# Nanobody design against a nucleotide modification associated domain-containing protein

Target, from Pseudomonadota: MKIVFSRKGFDTGSGGGASPVVDGRPVSLPIPERRGRGIPYGALGLGDAVAAASRGRVTADDPCHLDPMFENGRCAFGQAGAAQAHLANRGVGAGDVFLFFGLFETPGTRERHHRIFGALEVEEVVPLGPAPDAAGQPHGFTRRHPHTEGRWPAANALYLGRGTLARTAPDALRLTRPGGPLCHWRVPDWLREAGLSYHAHPDRWSEPGILRSVSRGQEFVCDAGDRPEARDWLAAMLGRIAAAG

Starting nanobody, numbered sequentially along the chain: QVQLQESGGGLVQAGGSLTLSCAVSGLTISNNTLGWFRQAPGKEREFVAAIEGNSRFTYYTDSVKGRFTISRDNAKNTVFLQMNSLKPEDTAVYYCAASTSQFRLLLRYTGGYKYWGQGTQVTVSS

Predicted starting complex, target first:
């Protein structure tokens, strides 16, 4: 079983700010759509949030790269280019789990941290290629997925399965340790033993229970194998994500 | 409001059989996962079996595979656990549970289930 820490949402390089935590709920802000097509943020009810987070640089009328998509307990996540090649080379597919994380900021304190805000339990991988059309649109989704239209690198695919967004922001879903720094993550001991892609250097694991995460990159793959402690940890995380607010 | 009512427990000799039933109200079993858990004295509640609503996939803990069968009757909104070749180690309170979670990984964990019955005692004598 593979576990993927998948970076999504606004940051200083994409969107120009952090996603908010509103009334105890993480509100991940999807990045702006660069391909000139997308549902406007206003149609998602996100207009005020993106304007506040970006200091007016992103507005309700701007097109959104709505990915991953969540509808009726289903998730469709698209990936392309070098990041997709990395997932494919690591054999990420059916039975594997994405934990979506991003940069968040709490109101009042304005404390920034990395937090898990959603998950996808993968059931299917659909290759789309560089020139997808409506035939690539996943069944059961009412909105067009961004990776099913426009032009892409040849490594362009959808990951489909069961998924939901977290309705609460519990401490257990927070990656950044209390007091920071931002990229210092609290991680289970088994993760060091299993390894995480792009994190092979021993200096990243020098403090027990802490990972010094890389500041860039989208897809961090752990091959957890048959480790019962990894399965139990993942079940606890998924239970927190699925919990009603 | 969701209610789960177990029945069919009792005392049985080793090698015997029992069928447990779970009548469900307030929730449609064809759209949800139903599971059986058990708790022996002094132990934590453990997974026994589950059945998915839409896919008909079934799941069993290793110690009951080939002996226990989970099934359902959608018309009666009822889930069953057929227990054959019973052993003294199967002695426990058996709980029916219903999940609204979509994650398959959670089917084997108590944290994946929102609604619980009150339990029915199964005692297997040697």
């Amino acid at each position: 079983m593979k576990i993927v820490f998948s970076r999504k949402g606004f940051d200083t390089g994409s969107g120009g700010g952090a996603s908010p935590v509103v009334d105890g709920r993480p509100v991940s802000l999807p990045i702006p759509e660069r391909r000139g097509r997308g549902i406007p943020y206003g149609a998602l009810g996100l207009g005020d949030a993106v304007a506040a987070a970006s200091r007016g640089r992103v507005t309700a009328d701007d097109p959104c790269h709505l990915d991953p998509m969540f509808e009726n307990g289903r998730c469709a996540f698209g990936q392309a280019g070098a990041a997709q090649a990395h997932l494919a080379n690591r054999g990420v597919g059916a039975g594997d789990v994405f934990l979506f994380f991003g940069l968040f900021e709490t109101p009042g304190t304005r404390e920034r941290h990395h937090r898990i805000f959603g998950a996808l339990e993968v059931e299917e991988v659909v290759p789309l290629g560089p020139a997808p059309d409506a035939a690539g649109q996943p069944h059961g989704f009412t909105r067009r997925h961004p990776h099913t239209e426009g032009r892409w690198p040849a490594a362009n695919a959808l990951y489909l399965g069961r998924g939901t967004l977290a309705r609460t922001a519990p401490d257990a879903l927070r990656l950044t340790r209390p007091g920071g720094p931002l990229c210092h993550w609290r991680v289970p001991d088994w993760l060091r033993e299993a390894g995480l892609s792009y994190h092979a250097h021993p200096d990243r694991w020098s403090e027990p229970g802490i990972l010094r995460s890389v500041s860039r990159g989208q897809e961090f793959v752990c091959d957890a194998g048959d480790r019962p402690e990894a399965r139990d940890w993942l079940a606890a995380m998924l239970g927190r994500i699925a919990a009603a607010g | 409001q969701v209610q789960l009512q177990e029945s069919g427990g009792g005392l049985v000799q080793a090698g015997g059989s029992l069928t447990l039933s779970c009548a469900v109200s307030g929730l449609t079993i064809s759209n949800n996962t139903l599971g059986w858990f058990r708790q022996a004295p002094g132990k934590e509640r453990e997974f026994v079996a589950a059945i998915e609503g839409n896919s008909r996939f079934t799941y069993y803990t290793d110690s009951v595979k080939g002996r226990f069968t989970i099934s359902r009757d959608n018309a009666k909104n009822t889930v069953f656990l057929q227990m054959n070749s019973l052993k003294p180690e199967d002695t426990a309170v058996y709980y029916c549970a219903a999940s609204t979670s979509q994650f398959r990984l959670l089917l084997r964990y108590t944290g994946g289930y929102k609604y619980w019955g009150q339990g029915t005692q199964v005692t297997v004598s040697s």

All structures and outcomes here came from a structural model, so they are plausible predictions that no experiment has checked.

## F103 and L105 in CDR3

With F103→Y and L105→S, the binder was predicted to hold the target far less firmly. In the parent, F103 lay between the target's strands (A119, E121, G163, T164) and its helix (L238, A242). L105 rested on helix residues R231, L234, A235 and L238, while its backbone hydrogen-bonded to target E121. The variant had no reliable pose. Adding a hydroxyl to the ring and replacing leucine with a small polar residue may both have suited this largely nonpolar surface poorly.

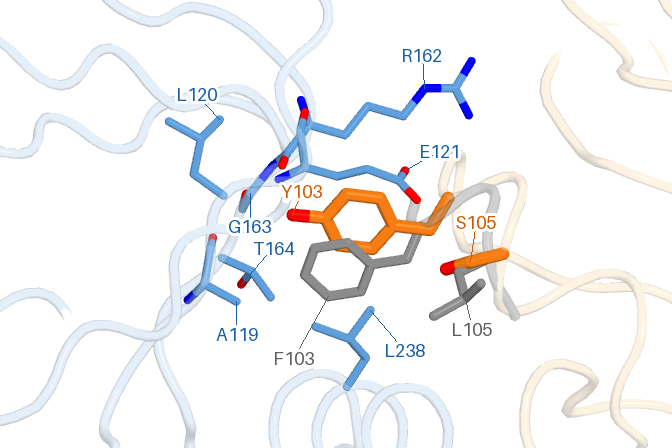
F103→Y and L105→S overlaid on the parent's pose near target E121, T164 and L238, with old side chains gray, new ones orange and target residues blue. In every panel, a dashed line is a polar contact in that particular model; some don't hold up in repeat predictions, and the text doesn't count them.

Basically, F103→W with L105→A pushed predicted binding sharply downward, and the model could not place the binder with confidence. Both side chains stayed hydrophobic, so greasiness alone seemed insufficient. Tryptophan may have crowded the phenylalanine's site, and alanine could hardly cover as much helix as leucine.

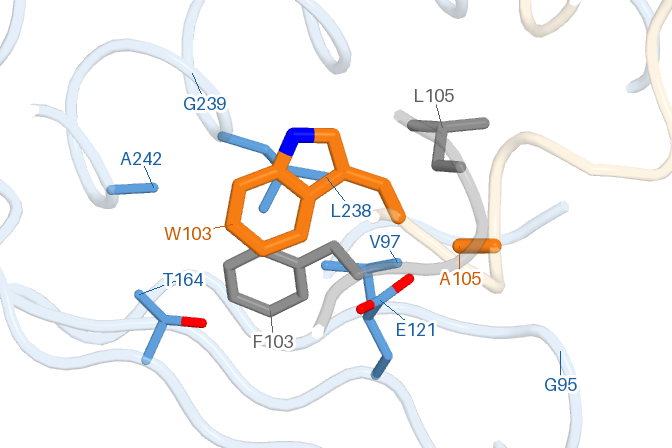
F103→W and L105→A beside target E121, T164, L238 and A242.

The binder bearing F103→I and L105→N was modelled to engage the target much less tightly than the parent, again without a dependable pose. Isoleucine gave up the flat ring, and asparagine brought a polar amide to a hydrophobic patch. Either could have been responsible.

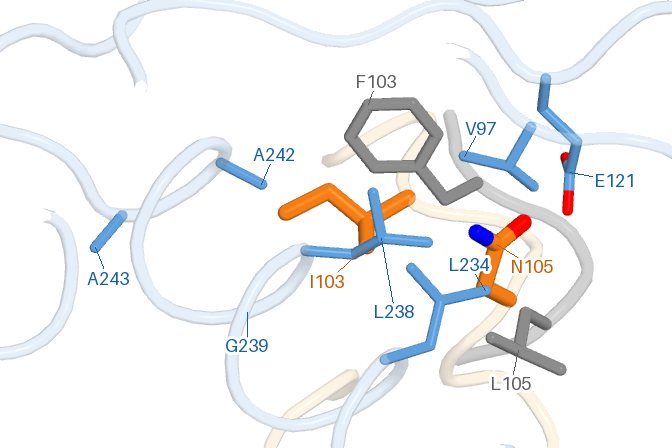
F103→I and L105→N overlaid on the parent's pose near target E121, L234 and L238.

## CDR1 and position 102

Here was the call for T33→S with Q102→P: predicted binding was up. Binder position 33, in CDR1, made no lasting target contact before or after. P102 kept the glutamine's contact with target loop residue G73 and its backbone hydrogen bond to R162, and it also reached T164. Meanwhile, F103 lost contact with target E121, and L105 with L234. Proline restricts the backbone and may have steadied CDR3, although the serine's share could not be separated out. This design became the parent.

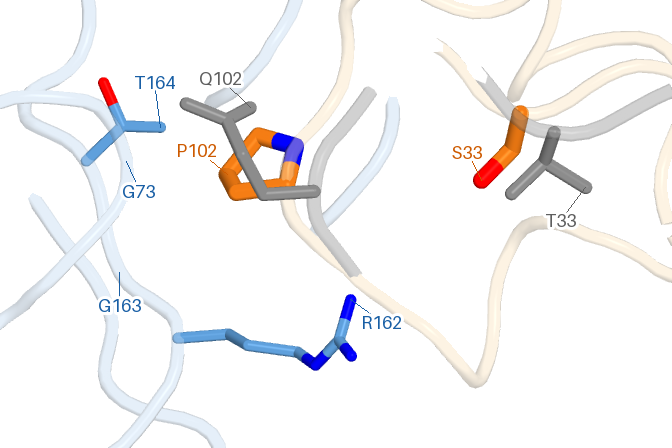
Q102→P and T33→S, with target G73, R162, G163 and T164.

## CDR3 along the strands and helix

With R104→K and L106→F, the modelled hold on the target was far weaker, and no convincing pose emerged. R104 had made a backbone hydrogen bond to target E121 and lain against R162, despite their shared positive charge. L106 had sat on helix residues A235 and L238. Lysine preserved the charge, whereas phenylalanine may have been too bulky so close to the helix.

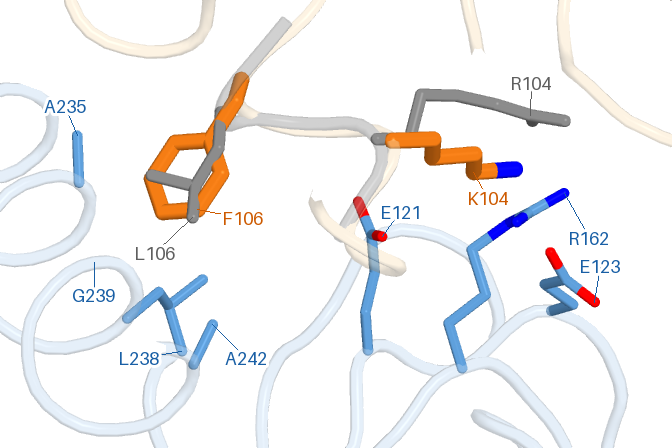
R104→K and L106→F near target E121, R162, A235 and L238.

Pairing F103→E with L105→Y drove expected binding steeply downward and left the placement uncertain. In this parent, F103 touched target A119, R162, G163, T164, L238, I241 and A242. Burying a carboxylate there would probably be costly, even with R162 nearby. Tyrosine also asked for more room than L105 had needed against A235 and L238.

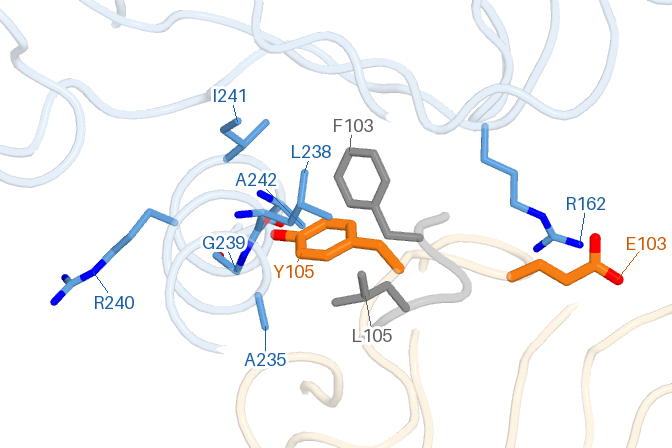
F103→E and L105→Y overlaid on the parent's pose near target R162, L238, I241 and A242.

The binder carrying R104→G and L105→S was predicted to engage far less tightly than the parent and had no trustworthy pose. Both original residues hydrogen-bonded to target E121 through their backbones, which the replacements could in principle still do. The likelier costs were lost side-chain packing on R162 and the helix, plus the flexibility glycine adds.

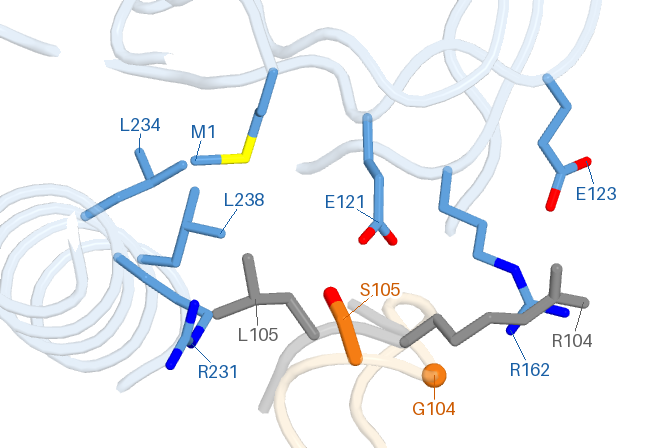
R104→G and L105→S overlaid on the parent's pose near target E121, R162 and L238.

For F103→Y with L106→V, the computed call was binding far down, with the pose unresolved. These swaps looked conservative and left L105 intact. Still, tyrosine's hydroxyl would need space and a partner in the F103 site, and the shorter valine might not reach target A235 and L238 as leucine had.

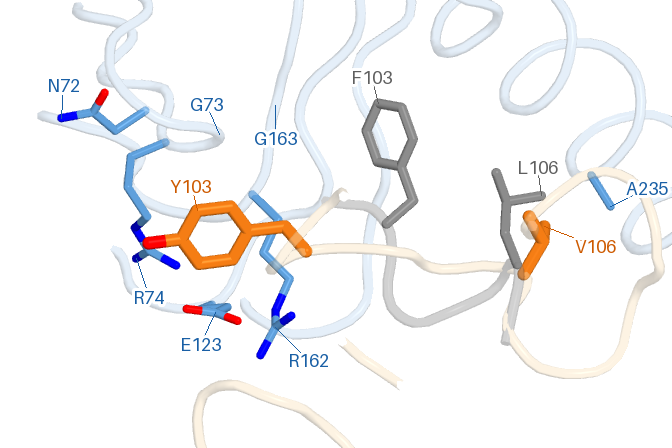
F103→Y and L106→V overlaid on the parent's pose near target R162, G163 and A235.

With R104→K and Y109→M, the binder was predicted to hold the target less firmly, though it kept a defined pose. K104 retained the backbone bond to target E121 and the packing on R162. M109 still touched A235 but, lacking a hydroxyl, lost the tyrosine's hydrogen bond to D232. Elsewhere, the bond from binder P102 to R162 disappeared, while L105 gained contact with R231 and L234. The missing hydrogen bonds were a plausible cost. Since lysine was compatible with a pose here, L106→F became the stronger suspect in the earlier R104→K design.

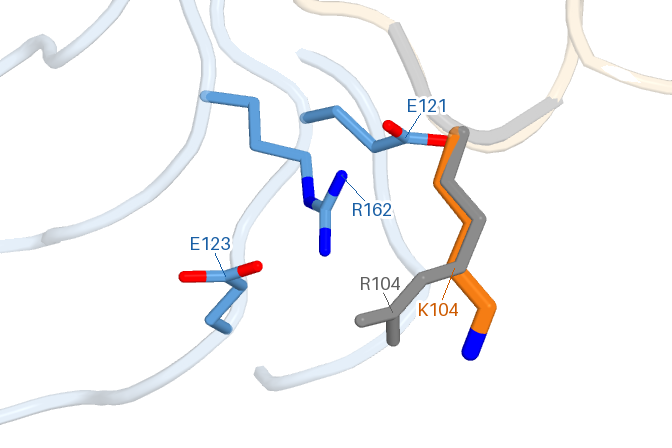
R104→K beside target E121, E123 and R162.

Basically, S101→I with F103→I sent modelled binding a long way downward, and the binder found no settled position. S101 had only grazed target A242, so little direct contact was at stake, though a branched side chain could have disturbed the loop. As in the earlier F103→I design, isoleucine probably could not fill the ring's space.

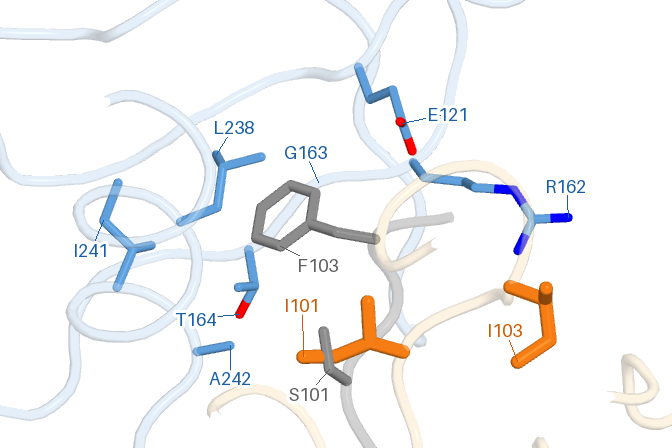
S101→I and F103→I overlaid on the parent's pose near target T164, L238, I241 and A242.

The binder bearing F103→E and L106→D was expected to engage much less tightly than the parent, and could not be placed reliably. Both swaps put negative charges where hydrophobic side chains had shared target L238. Stripping water from these acids would probably cost more than the surface could repay.

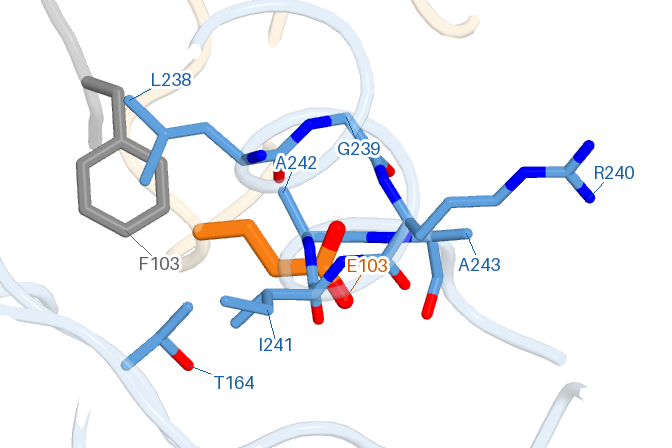
F103→E overlaid on the parent's pose near target T164, L238, I241 and A242.

The call for L105→A with Y109→I was that predicted binding fell heavily, with no credible pose. Alanine shortened a side chain that had covered target A235 and L238, and isoleucine could not reproduce the hydrogen bond to D232. Together they may have loosened the grip along the helix.

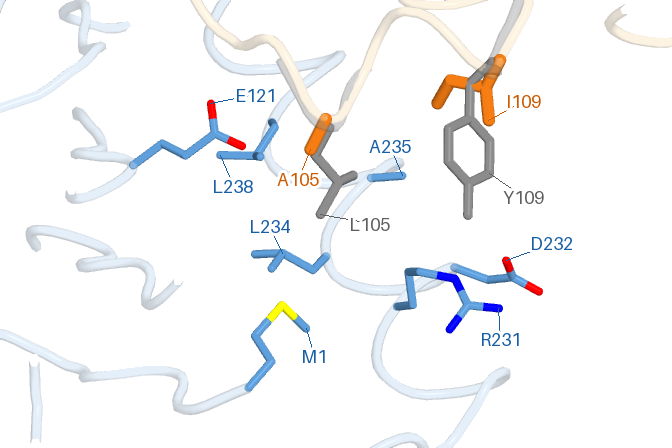
L105→A and Y109→I overlaid on the parent's pose near target D232, A235 and L238.

## CDR2 and the flanks of the CDR3 contact patch

With F57→N and T110→P, the binder was predicted to hold the target more firmly. Neither position 57 in CDR2 nor position 110 in CDR3 had a persistent target contact before or after, so the contacts did not explain the gain. Proline might have stiffened the loop next to Y109, but that was only a guess. Both swaps were carried into the new parent.

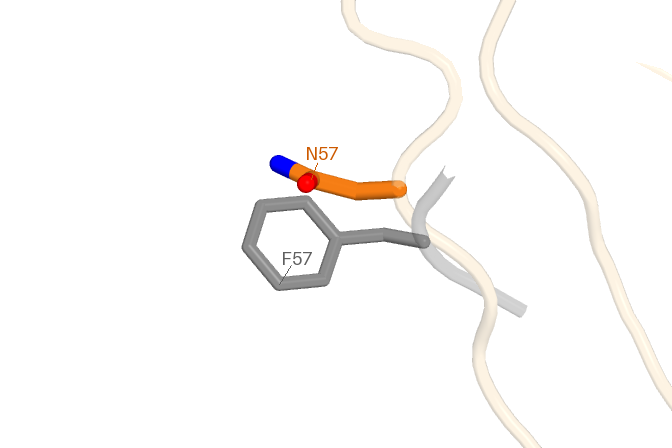
F57→N, with no target residue close enough to be drawn.

Combining P102→R with L105→F pushed computed binding strongly downward and left no clear pose. P102 had rested on target G73 and T164 and hydrogen-bonded to R162 through its backbone. Arginine removed the proline's constraint and brought a positive charge near R162. Phenylalanine, like tyrosine before it, may have fitted poorly where L105 had met L238.

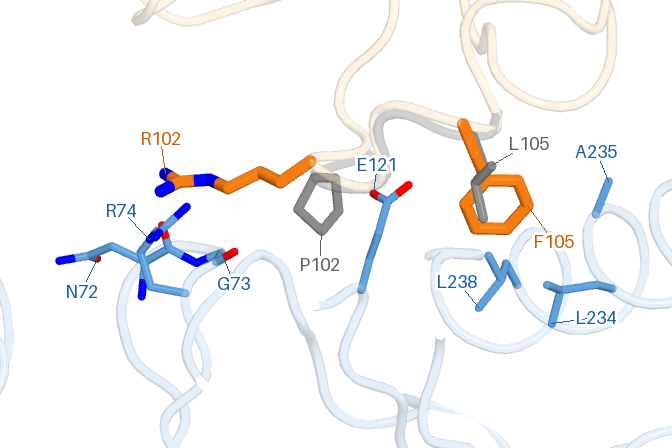
P102→R and L105→F overlaid on the parent's pose near target G73, E121 and L238.

The binder bearing R108→F and G111→V was predicted to engage the target more tightly than the parent. Position 108 had no steady target contact with either side chain. V111 brushed helix residues A235 and G239, where glycine had made no regular contact, and binder L105 regained contact with R231. A little extra nonpolar coverage or a change in loop shape might have helped, but such light contacts explained little, and neither swap was tested alone. Both were kept.

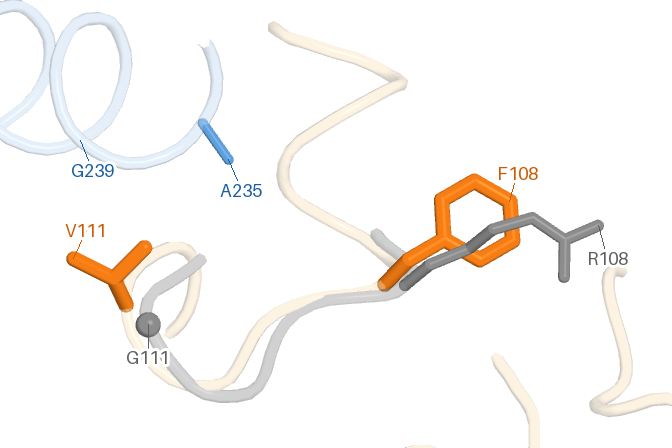
R108→F and G111→V, with target A235 and G239.

## The whole interface

That design was the best overall. It combined T33→S, F57→N, Q102→P, R108→F, T110→P and G111→V, had a confidently modelled interface, and was predicted to bind far better than the starting nanobody.

Final sequence: QVQLQESGGGLVQAGGSLTLSCAVSGLTISNNSLGWFRQAPGKEREFVAAIEGNSRNTYYTDSVKGRFTISRDNAKNTVFLQMNSLKPEDTAVYYCAASTSPFRLLLFYPVGYKYWGQGTQVTVSS

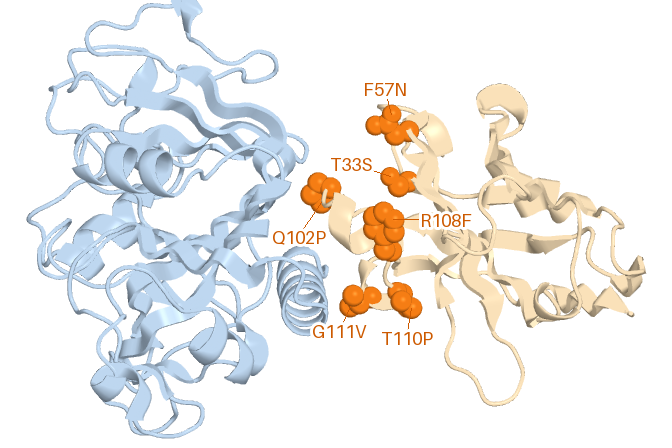
The final complex, with the target pale blue, the binder pale orange and side chains that differ from the start as orange spheres.

The predictions favored a hydrophobic CDR3 core: phenylalanine at 103 between the target's strands and helix, and leucines at 105 and 106 along the helix around A235 and L238. Around that core, the favored binder had E52 in a salt bridge with target R162, P102 against G73 and T164, R104 lying on R162, and Y109 hydrogen-bonded to D232. The backbones of R104 and L105 bonded to target E121.

Every design that altered 103, 105 or 106 fared far worse in the model, whether the replacement was smaller, larger, polar or charged. Swaps always came in pairs, so individual effects remained uncertain. On these predictions, it would be best to avoid resizing or charging that core and to keep a hydrogen-bond donor at 109. The modelled gains came from its margins and beyond, in pairs that brought proline to 102 or 110, or a small hydrophobic side chain to 111.